User: The target is a TetR/AcrR family transcriptional regulator from Gammaproteobacteria: MANSIKFDRAEVISKAQQLFWQRGFNGTSMRDLLDAVNLRPGSLYASFGDKESVYHEALLHYAEKGQQAFASAQAQHQSALETLKQFVRSQVLGSQHEPSQVCMLVKTVAELSAEGSALAELAKTLLQNIEFAFKTLLEQAVAEGAALSAPPERLSRTLQAQIIGLKTYAQLKPEPAVLEAMVDDILAGIEKPPAVK
The starting binder is a nanobody: QVQLVESGGGLVRTGGSLRLSCAASGSNVSIFFAKWYRQAPGLQREWIATIFSPDLAFYASSVEGRFTGSRENEETVYLYLNNLEPEDTAVYYCEVVLRNRFGSYWGQGTQVTVSS

Modelled complex:
């Protein structure tokens, strides 16, 4: 066997992930992938497998970037609640140069659920893991003394739905200040309002 | 302090079967998913499976239909290797992602040898 062609596996998956995020699974051909990653067909198949295999790695790559953003927020803040707020802001407001405003996991579920795709099930599983992370962080916020407006499990579901909605709404290209205000409203709603005098 | 151990490798004849195990230990470990790789002598490491659960798994075409992933609990993932061929001879590695820890963890590998 000849020596393997030298390429950066992480860079190939990152490029594929960007393309799939923009065009979807059915909207991306193997030729489109080969062109985007600048590899010959034999090299891509030998190293990554078929389109479904590349897509599943792309989804995992997307999820890993979200975990890195979470870890970054955690390193910058002493409280669980501030960590959660910073992460939410980064997910909604930090997407100006991304291929799509809509979460790649949400797009995958929307595209592939009707056909019972394992990729749709993977995307749902990754979304559930994000929701679990929100719940865990909210439980820690309560342990730290935060007064939440609802139980952590309910808030985590509501928050995920609100983030999905805001990122979808962002496709209408509202003025940046409008989106920022909507995020602020969502985050303010996590805590109980001050007592009315 | 997470430790990850692969086991279950060995010598088997063509057509035989093995069960590989990937076990994580440590405080509050819970495997979100595991990836299996293999590396034959002189070759690059090859991805062969990604296992979330018995019902959610992805396989390389070279092993699809012959290899099956499963889980026993939150700490252990299995890979069942069936209808083994000499070309399956390699060191098999497990990489896990945990629910409550950033990053991934690798084991030392387990040797599988398939004789004619």
């Amino acid at each position: 066997m000849a020596n393997s062609i030298k390429f950066d596996r992480a860079e190939v998956i990152s490029k594929a992930q960007q393309l799939f995020w923009q065009r979807g699974f059915n909207g991306t051909s193997m030729r489109d992938l080969l062109d985007a990653v600048n590899l010959r067909p034999g090299s891509l198949y030998a190293s990554f497998g078929d389109k479904e295999s590349v897509y599943h790695e792309a989804l995992l790559h997307y999820a890993e970037k979200g975990q890195q953003a979470f870890a970054s927020a955690q390193a910058q803040h002493q409280s669980a609640l501030e960590t959660l707020k910073q992460f939410v802001r980064s997910q909604v407001l930090g997407s100006q140069h991304e291929p799509s405003q809509v979460c790649m996991l949400v797009k995958t579920v929307a595209e592939l659920s009707a056909e019972g795709s394992a990729l749709a099930e993977l995307a749902k599983t990754l979304l559930q893991n994000i929701e679990f992370a929100f719940k865990t962080l909210l439980e820690q916020a309560v342990a730290e003394g935060a007064a939440l407006s609802a139980p952590p499990e309910r808030l985590s579901r509501t928050l995920q739905a609100q983030i999905i909605g805001l990122k979808t709404y962002a496709q209408l290209k509202p003025e940046p200040a409008v989106l920022e205000a909507m995020v602020d409203d969502i985050l303010a709603g996590i805590e109980k309002p001050p007592a009315v005098k | 302090q997470v430790q990850l151990v692969e086991s279950g490798g060995g010598l088997v004849r063509t057509g035989g079967s093995l069960r590989l195990s990937c076990a994580a230990s440590g405080s509050n470990v819970s495997i979100f998913f595991a990836k299996w790789y293999r590396q034959a002598p002189g070759l690059q490491r090859e991805w062969i499976a990604t296992i979330f659960s018995p019902d959610l798994a992805f396989y390389a075409s070279s092993v699809e239909g012959r290899f099956t992933g499963s889980r026993e609990n939150e700490e252990t993932v299995y890979l069942y290797l069936n209808n083994l061929e000499p070309e399956d001879t390699a060191v098999y590695y497990c990489e896990v992602v945990l629910r409550n820890r950033f990053g991934s963890y690798w084991g030392q590998g387990t040797q599988v040898t398939v004789s004619s």
Where do they meet?

Reply: On a helical surface of the target. All structures and binding outcomes here are computed, not measured, and numbering is sequential along each chain, not an antibody scheme.

Binder F32, F33, F52, L56 and F58 cover a largely greasy patch including target L60, L119, L122, T125 and L126. Binder W47 and T50 meet target H56, binder K35 forms a salt bridge with target E57, and binder F102 rests against target Q67 and Q68.

User: Every substitution is in the binder and is judged against the running best. Is L56I affinity-enhancing, affinity-reducing or neutral?

Reply: Predicted to be strongly affinity-reducing. In CDR2, L56 lies against target E121, L122 and T125, whereas the variant cannot be placed reliably. Branching nearer the backbone may spoil the fit.

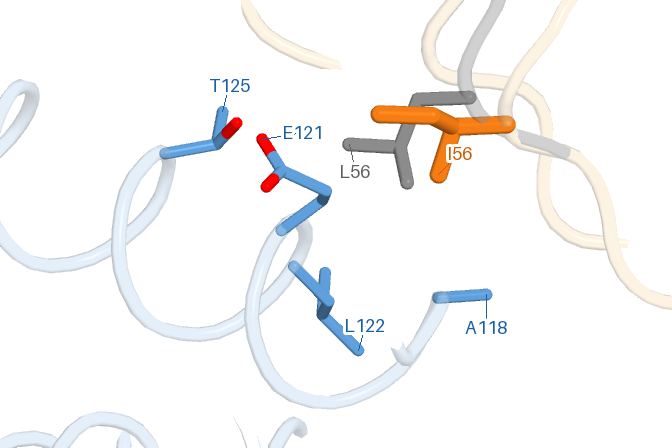
L56I by target A118, E121, L122 and T125, with the old side chain gray, the new one orange and target residues blue. Dashes in these pictures mark polar contacts in a single prediction; only those that persist from model to model count as bonds in the text.

User: Does F58Y tighten or loosen binding?

Reply: It loosens it greatly, by prediction. F58, in CDR2, nestles among target H56, A118, L119 and L122. With tyrosine the binder docks differently and this residue meets target F132. The original niche may not accommodate a hydroxyl.

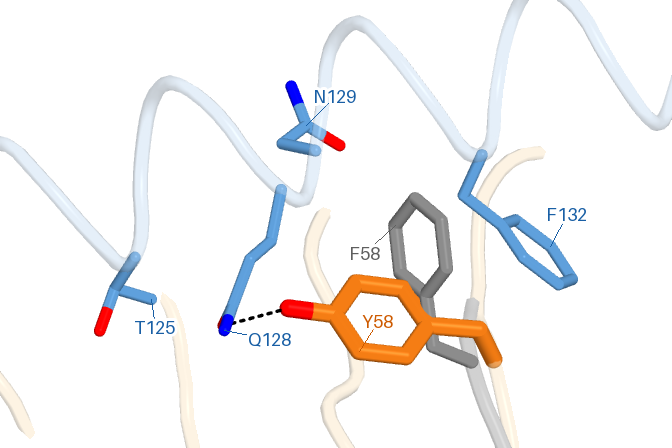
F58Y near target N129 and F132, with the old binder overlaid on the new pose.

User: Choose a label for F52Y: beneficial, detrimental or neutral.

Reply: Detrimental, as modelled. This CDR2 ring keeps target L60 and L122 and gains a hydrogen bond to H56, but loses T125. Binder K35's salt bridge and W47's contacts also go, probably outweighing the new bond.

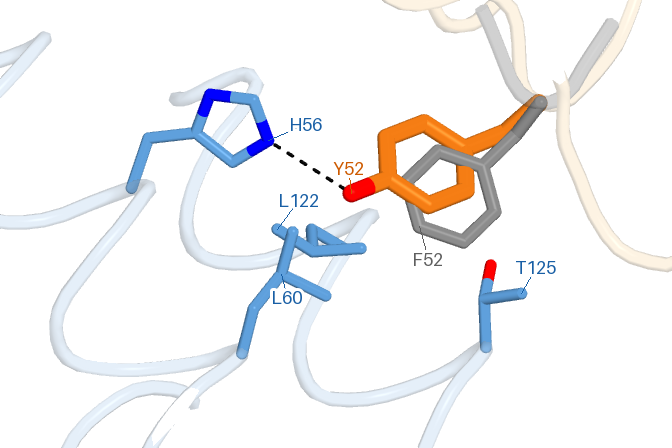
F52Y with target H56, L60, L122 and T125.

User: How would you classify F58S?

Reply: Neutral for predicted affinity, so it is not kept. The binder shifts, and serine meets target F132 instead of the H56 niche. This describes another pose, so it does not show that the original can spare the ring.

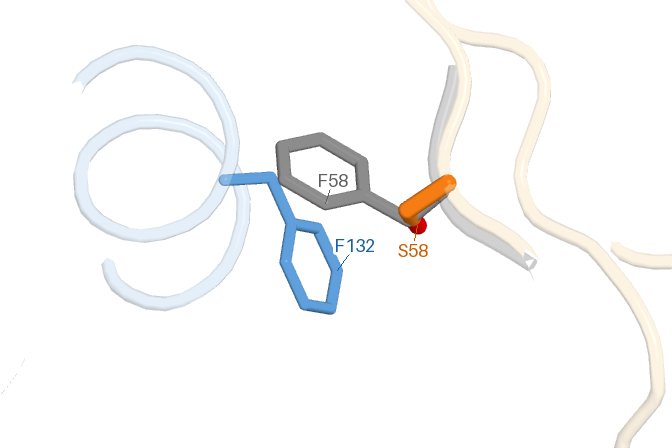
F58S by target F132, with the old binder overlaid on the new pose.

User: With F102L, is binding tighter or looser?

Reply: Looser, the prediction suggests. This CDR3 residue leaves target Q67 and Q68 for E52 and H56 as the binder reorients. In this sequence, the ring may help hold the pose.

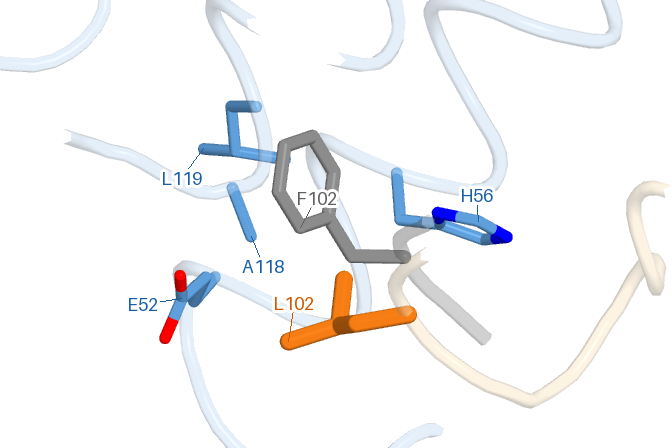
F102L near target E52 and H56, with the old binder overlaid on the new pose.

User: Which label fits R101F?

Reply: Beneficial, by prediction, and it joins the running best. Neither side chain holds a lasting target contact at this CDR3 position, and binder F102 loses target Q68, so the contacts leave the gain unexplained.

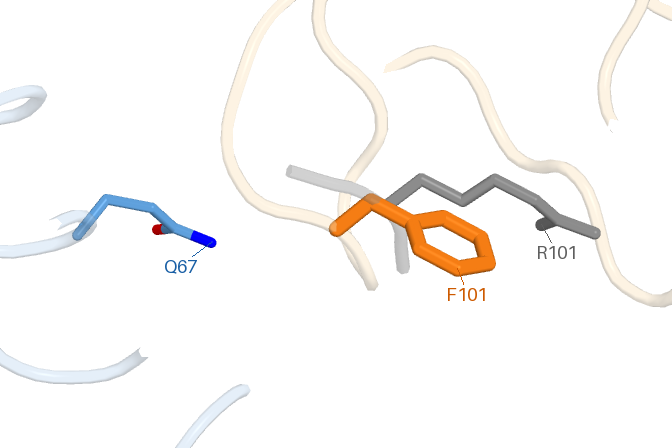
R101F near target Q67.

User: Classify Y59G.

Reply: Predicted affinity-reducing. Either residue only grazes target S53, yet binder F52 loses target T125, and binder F102 loses the running best's contact with target A71. Flexible glycine may unsettle CDR2.

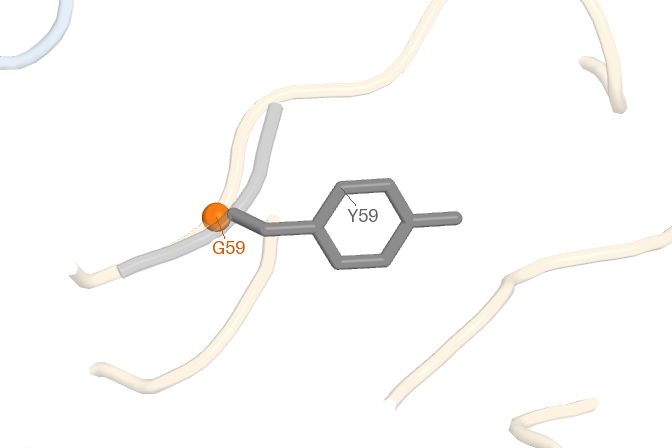
Y59G, with no target residue near enough to draw.

User: Does F58H tighten or loosen binding?

Reply: It is expected to loosen it sharply. F58, now also touching target E52, fills its niche, while histidine finds no stable partner in an altered pose. This smaller, polar ring probably suits the target leucines poorly.

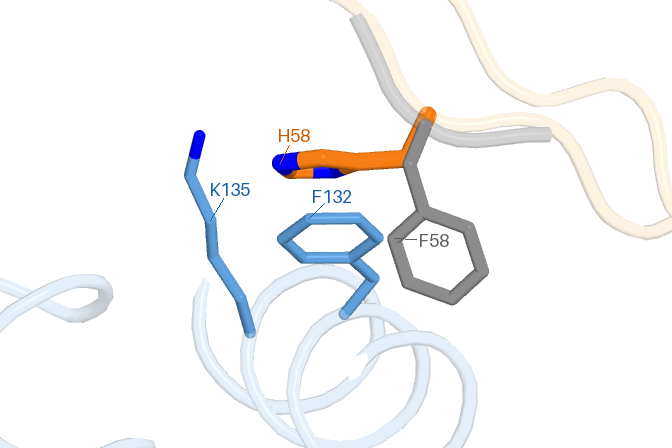
F58H near target F132 and K135, with the old binder overlaid on the new pose.

User: Your label for F32Y?

Reply: Detrimental, as computed. The CDR1 ring stays against target T125, L126 and N129 and adds a hydrogen bond to the T125 backbone. No contact loss explains this, though taking the hydroxyl out of water may cost more than the bond repays.

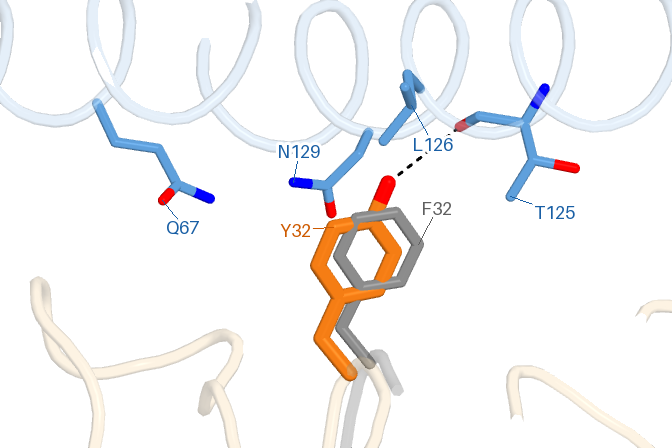
F32Y with target T125, L126 and N129.

User: Which class does F58I fall in?

Reply: Strongly affinity-reducing, by prediction. The pose changes and isoleucine merely brushes target S53. Being hydrophobic is apparently not enough to replace the flat ring.

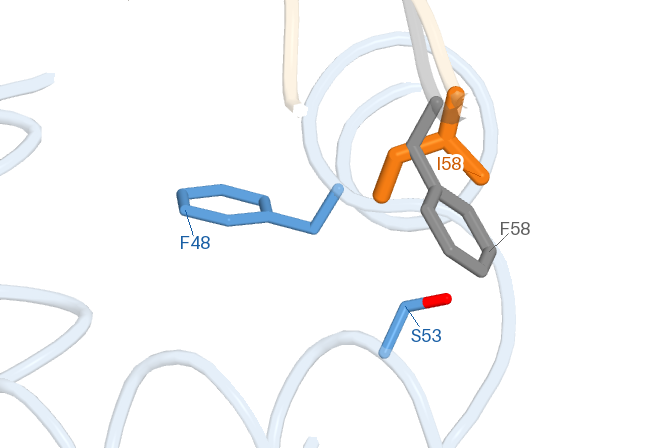
F58I near target F48 and S53, with the old binder overlaid on the new pose.

User: Is binding tightened or loosened with N100P?

Reply: Tightened, as modelled, and it is carried forward alongside R101F. In CDR3, N100 only skims target F132 and T136. Proline sits against F132 and A133, and its backbone hydrogen-bonds to N129. Binder F101 now reaches target A133, T136 and L137, although binder F102 loses A71. Proline's rigidity plausibly shapes the loop to this helix.

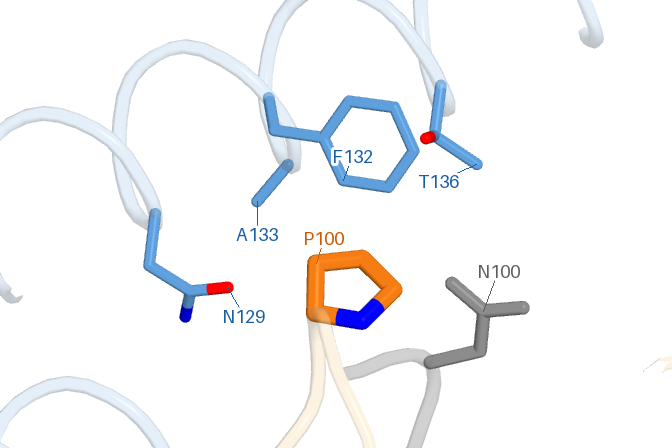
N100P with target N129, F132, A133 and T136.

User: Pick a label for P100M.

Reply: Detrimental, in the prediction. Methionine touches target F132, A133 and T136 but gives up the N129 bond. Binder F101 loses A133, T136 and its backbone hydrogen bond to target Q67. Loop shape seems to matter more than reach.

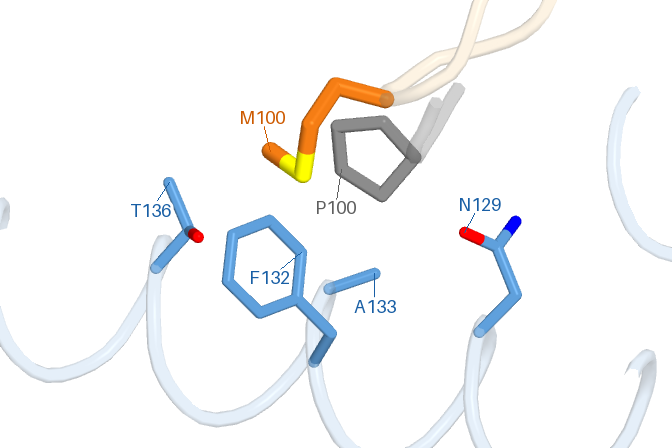
P100M with target N129, F132, A133 and T136.

User: How does F58L classify?

Reply: Predicted affinity-reducing. Leucine lies against target S53, H56 and E57, abandoning E52, A118, L119 and L122. Binder K35 trades target E57 for E64, and binder W47 loses its hold. Binder F101 gains target F70, apparently too little compensation.

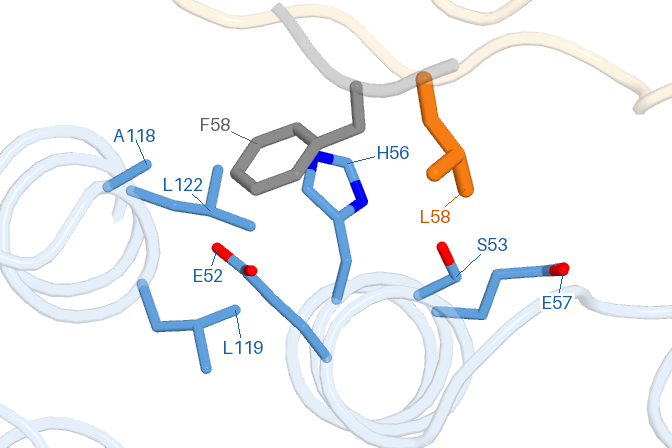
F58L with target S53, H56, E57, L119 and L122.

User: Tighter or looser with T50K?

Reply: Much looser, by the look of the prediction. T50, in CDR2, touches and hydrogen-bonds to target H56, while lysine yields no trustworthy arrangement. A long, charged chain probably cannot fit there, even with target E57 nearby.

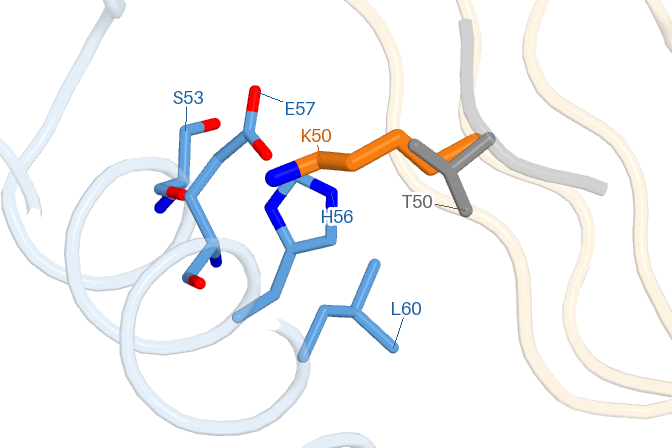
T50K near target H56 and E57, with the variant overlaid on the earlier design's pose.

User: What label does F101I get?

Reply: Detrimental, as computed. F101 covers target A133, T136 and L137 and bonds to Q67 through its backbone, and isoleucine retains none of this. Binder R99, P100 and F102 lose target F132, A133 and A63, respectively, suggesting the ring now anchors the loop.

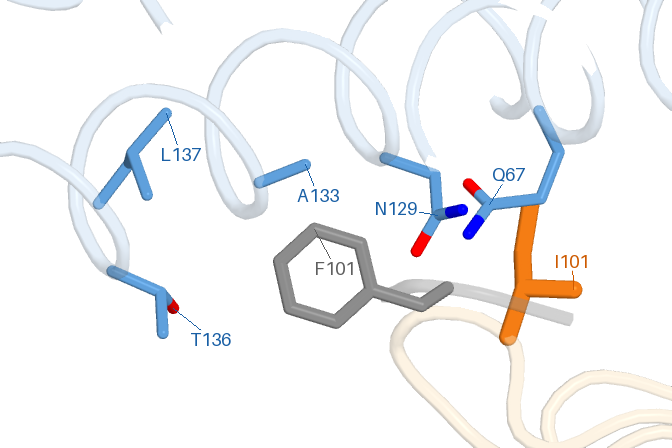
F101I with target Q67, A133, T136 and L137.

User: Classify F58P.

Reply: Predicted to be severely affinity-reducing, with no credible docking. Proline removes the ring from the H56 niche and probably distorts the local backbone too.

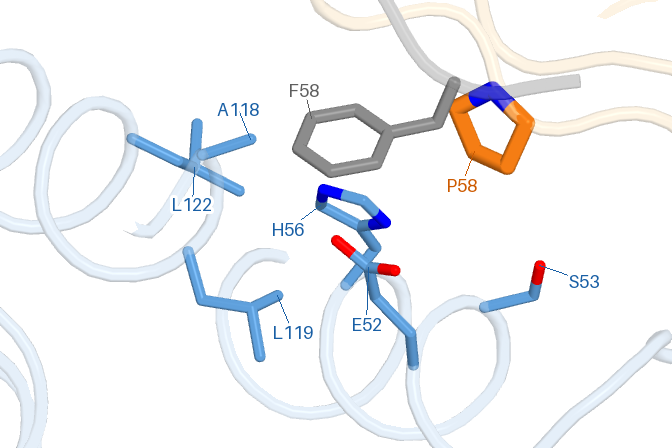
F58P with target E52, H56, L119 and L122.

User: On the present running best, does F102L tighten or loosen binding?

Reply: Seemingly neither, by prediction, so F102 stays. Leucine keeps target A63 and Q67 but drops E64. Binder F101 gains target F70, and binder W47 loses S53. Unlike before, the pose holds, perhaps because P100 and F101 now secure CDR3.

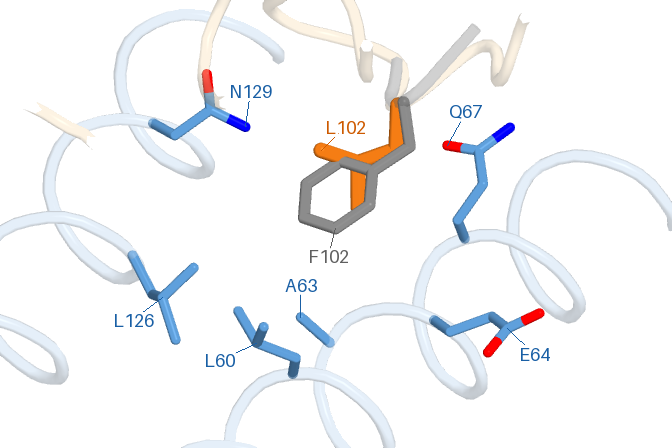
F102L with target A63, E64 and Q67.

User: And the label for P100V?

Reply: Detrimental, as modelled. Valine keeps target F132 but loses A133 and the N129 bond, even as binder F101 gains target F70. As with methionine, a nonpolar side chain seems unable to replace proline's backbone constraint.

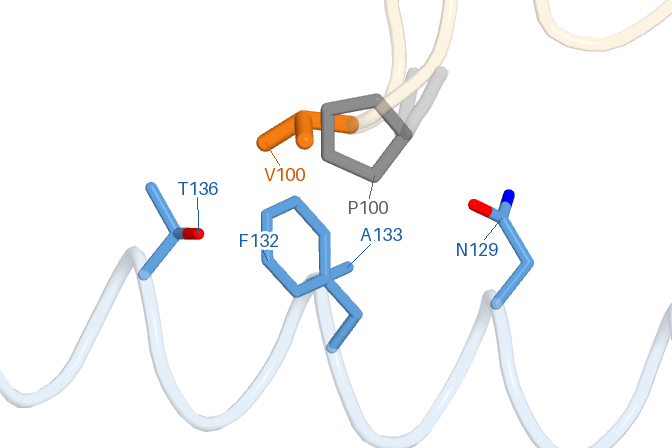
P100V with target N129, F132, A133 and T136.

User: Which design is best overall?

Reply: N100P+R101F, predicted to bind far better than the start, with a confidently modelled interface: QVQLVESGGGLVRTGGSLRLSCAASGSNVSIFFAKWYRQAPGLQREWIATIFSPDLAFYASSVEGRFTGSRENEETVYLYLNNLEPEDTAVYYCEVVLRPFFGSYWGQGTQVTVSS

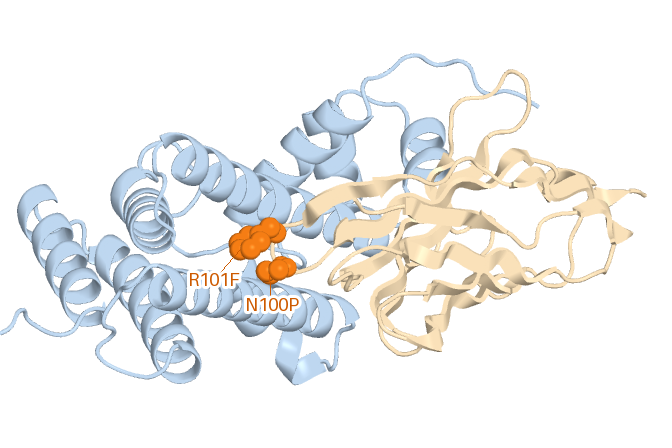
The whole complex, with the target pale blue, the binder pale orange and the N100P+R101F side chains as orange spheres.

User: What does this target want from a binder?

Reply: The predictions favor hydrophobic cover over the target patch around L60, L122 and T125: phenylalanine at binder positions 32, 52 and 58, and leucine at 56, with F33 also contributing contact. Beside it, small, polar binder T50 bonds to target H56, W47 leans on that histidine, and K35 pairs with target E57.

In CDR3, they favor rigid proline at 100 and an aromatic ring at 101, against the target helix from N129 to L137. With those present, binder position 102 accepts phenylalanine or leucine.

They disfavor hydroxyls on the rings at 32 and 52, despite the added hydrogen bonds, along with isoleucine at 56 or 101, lysine at 50 and glycine at 59. Replacing F58 is best avoided, since only serine breaks even, and in a different pose.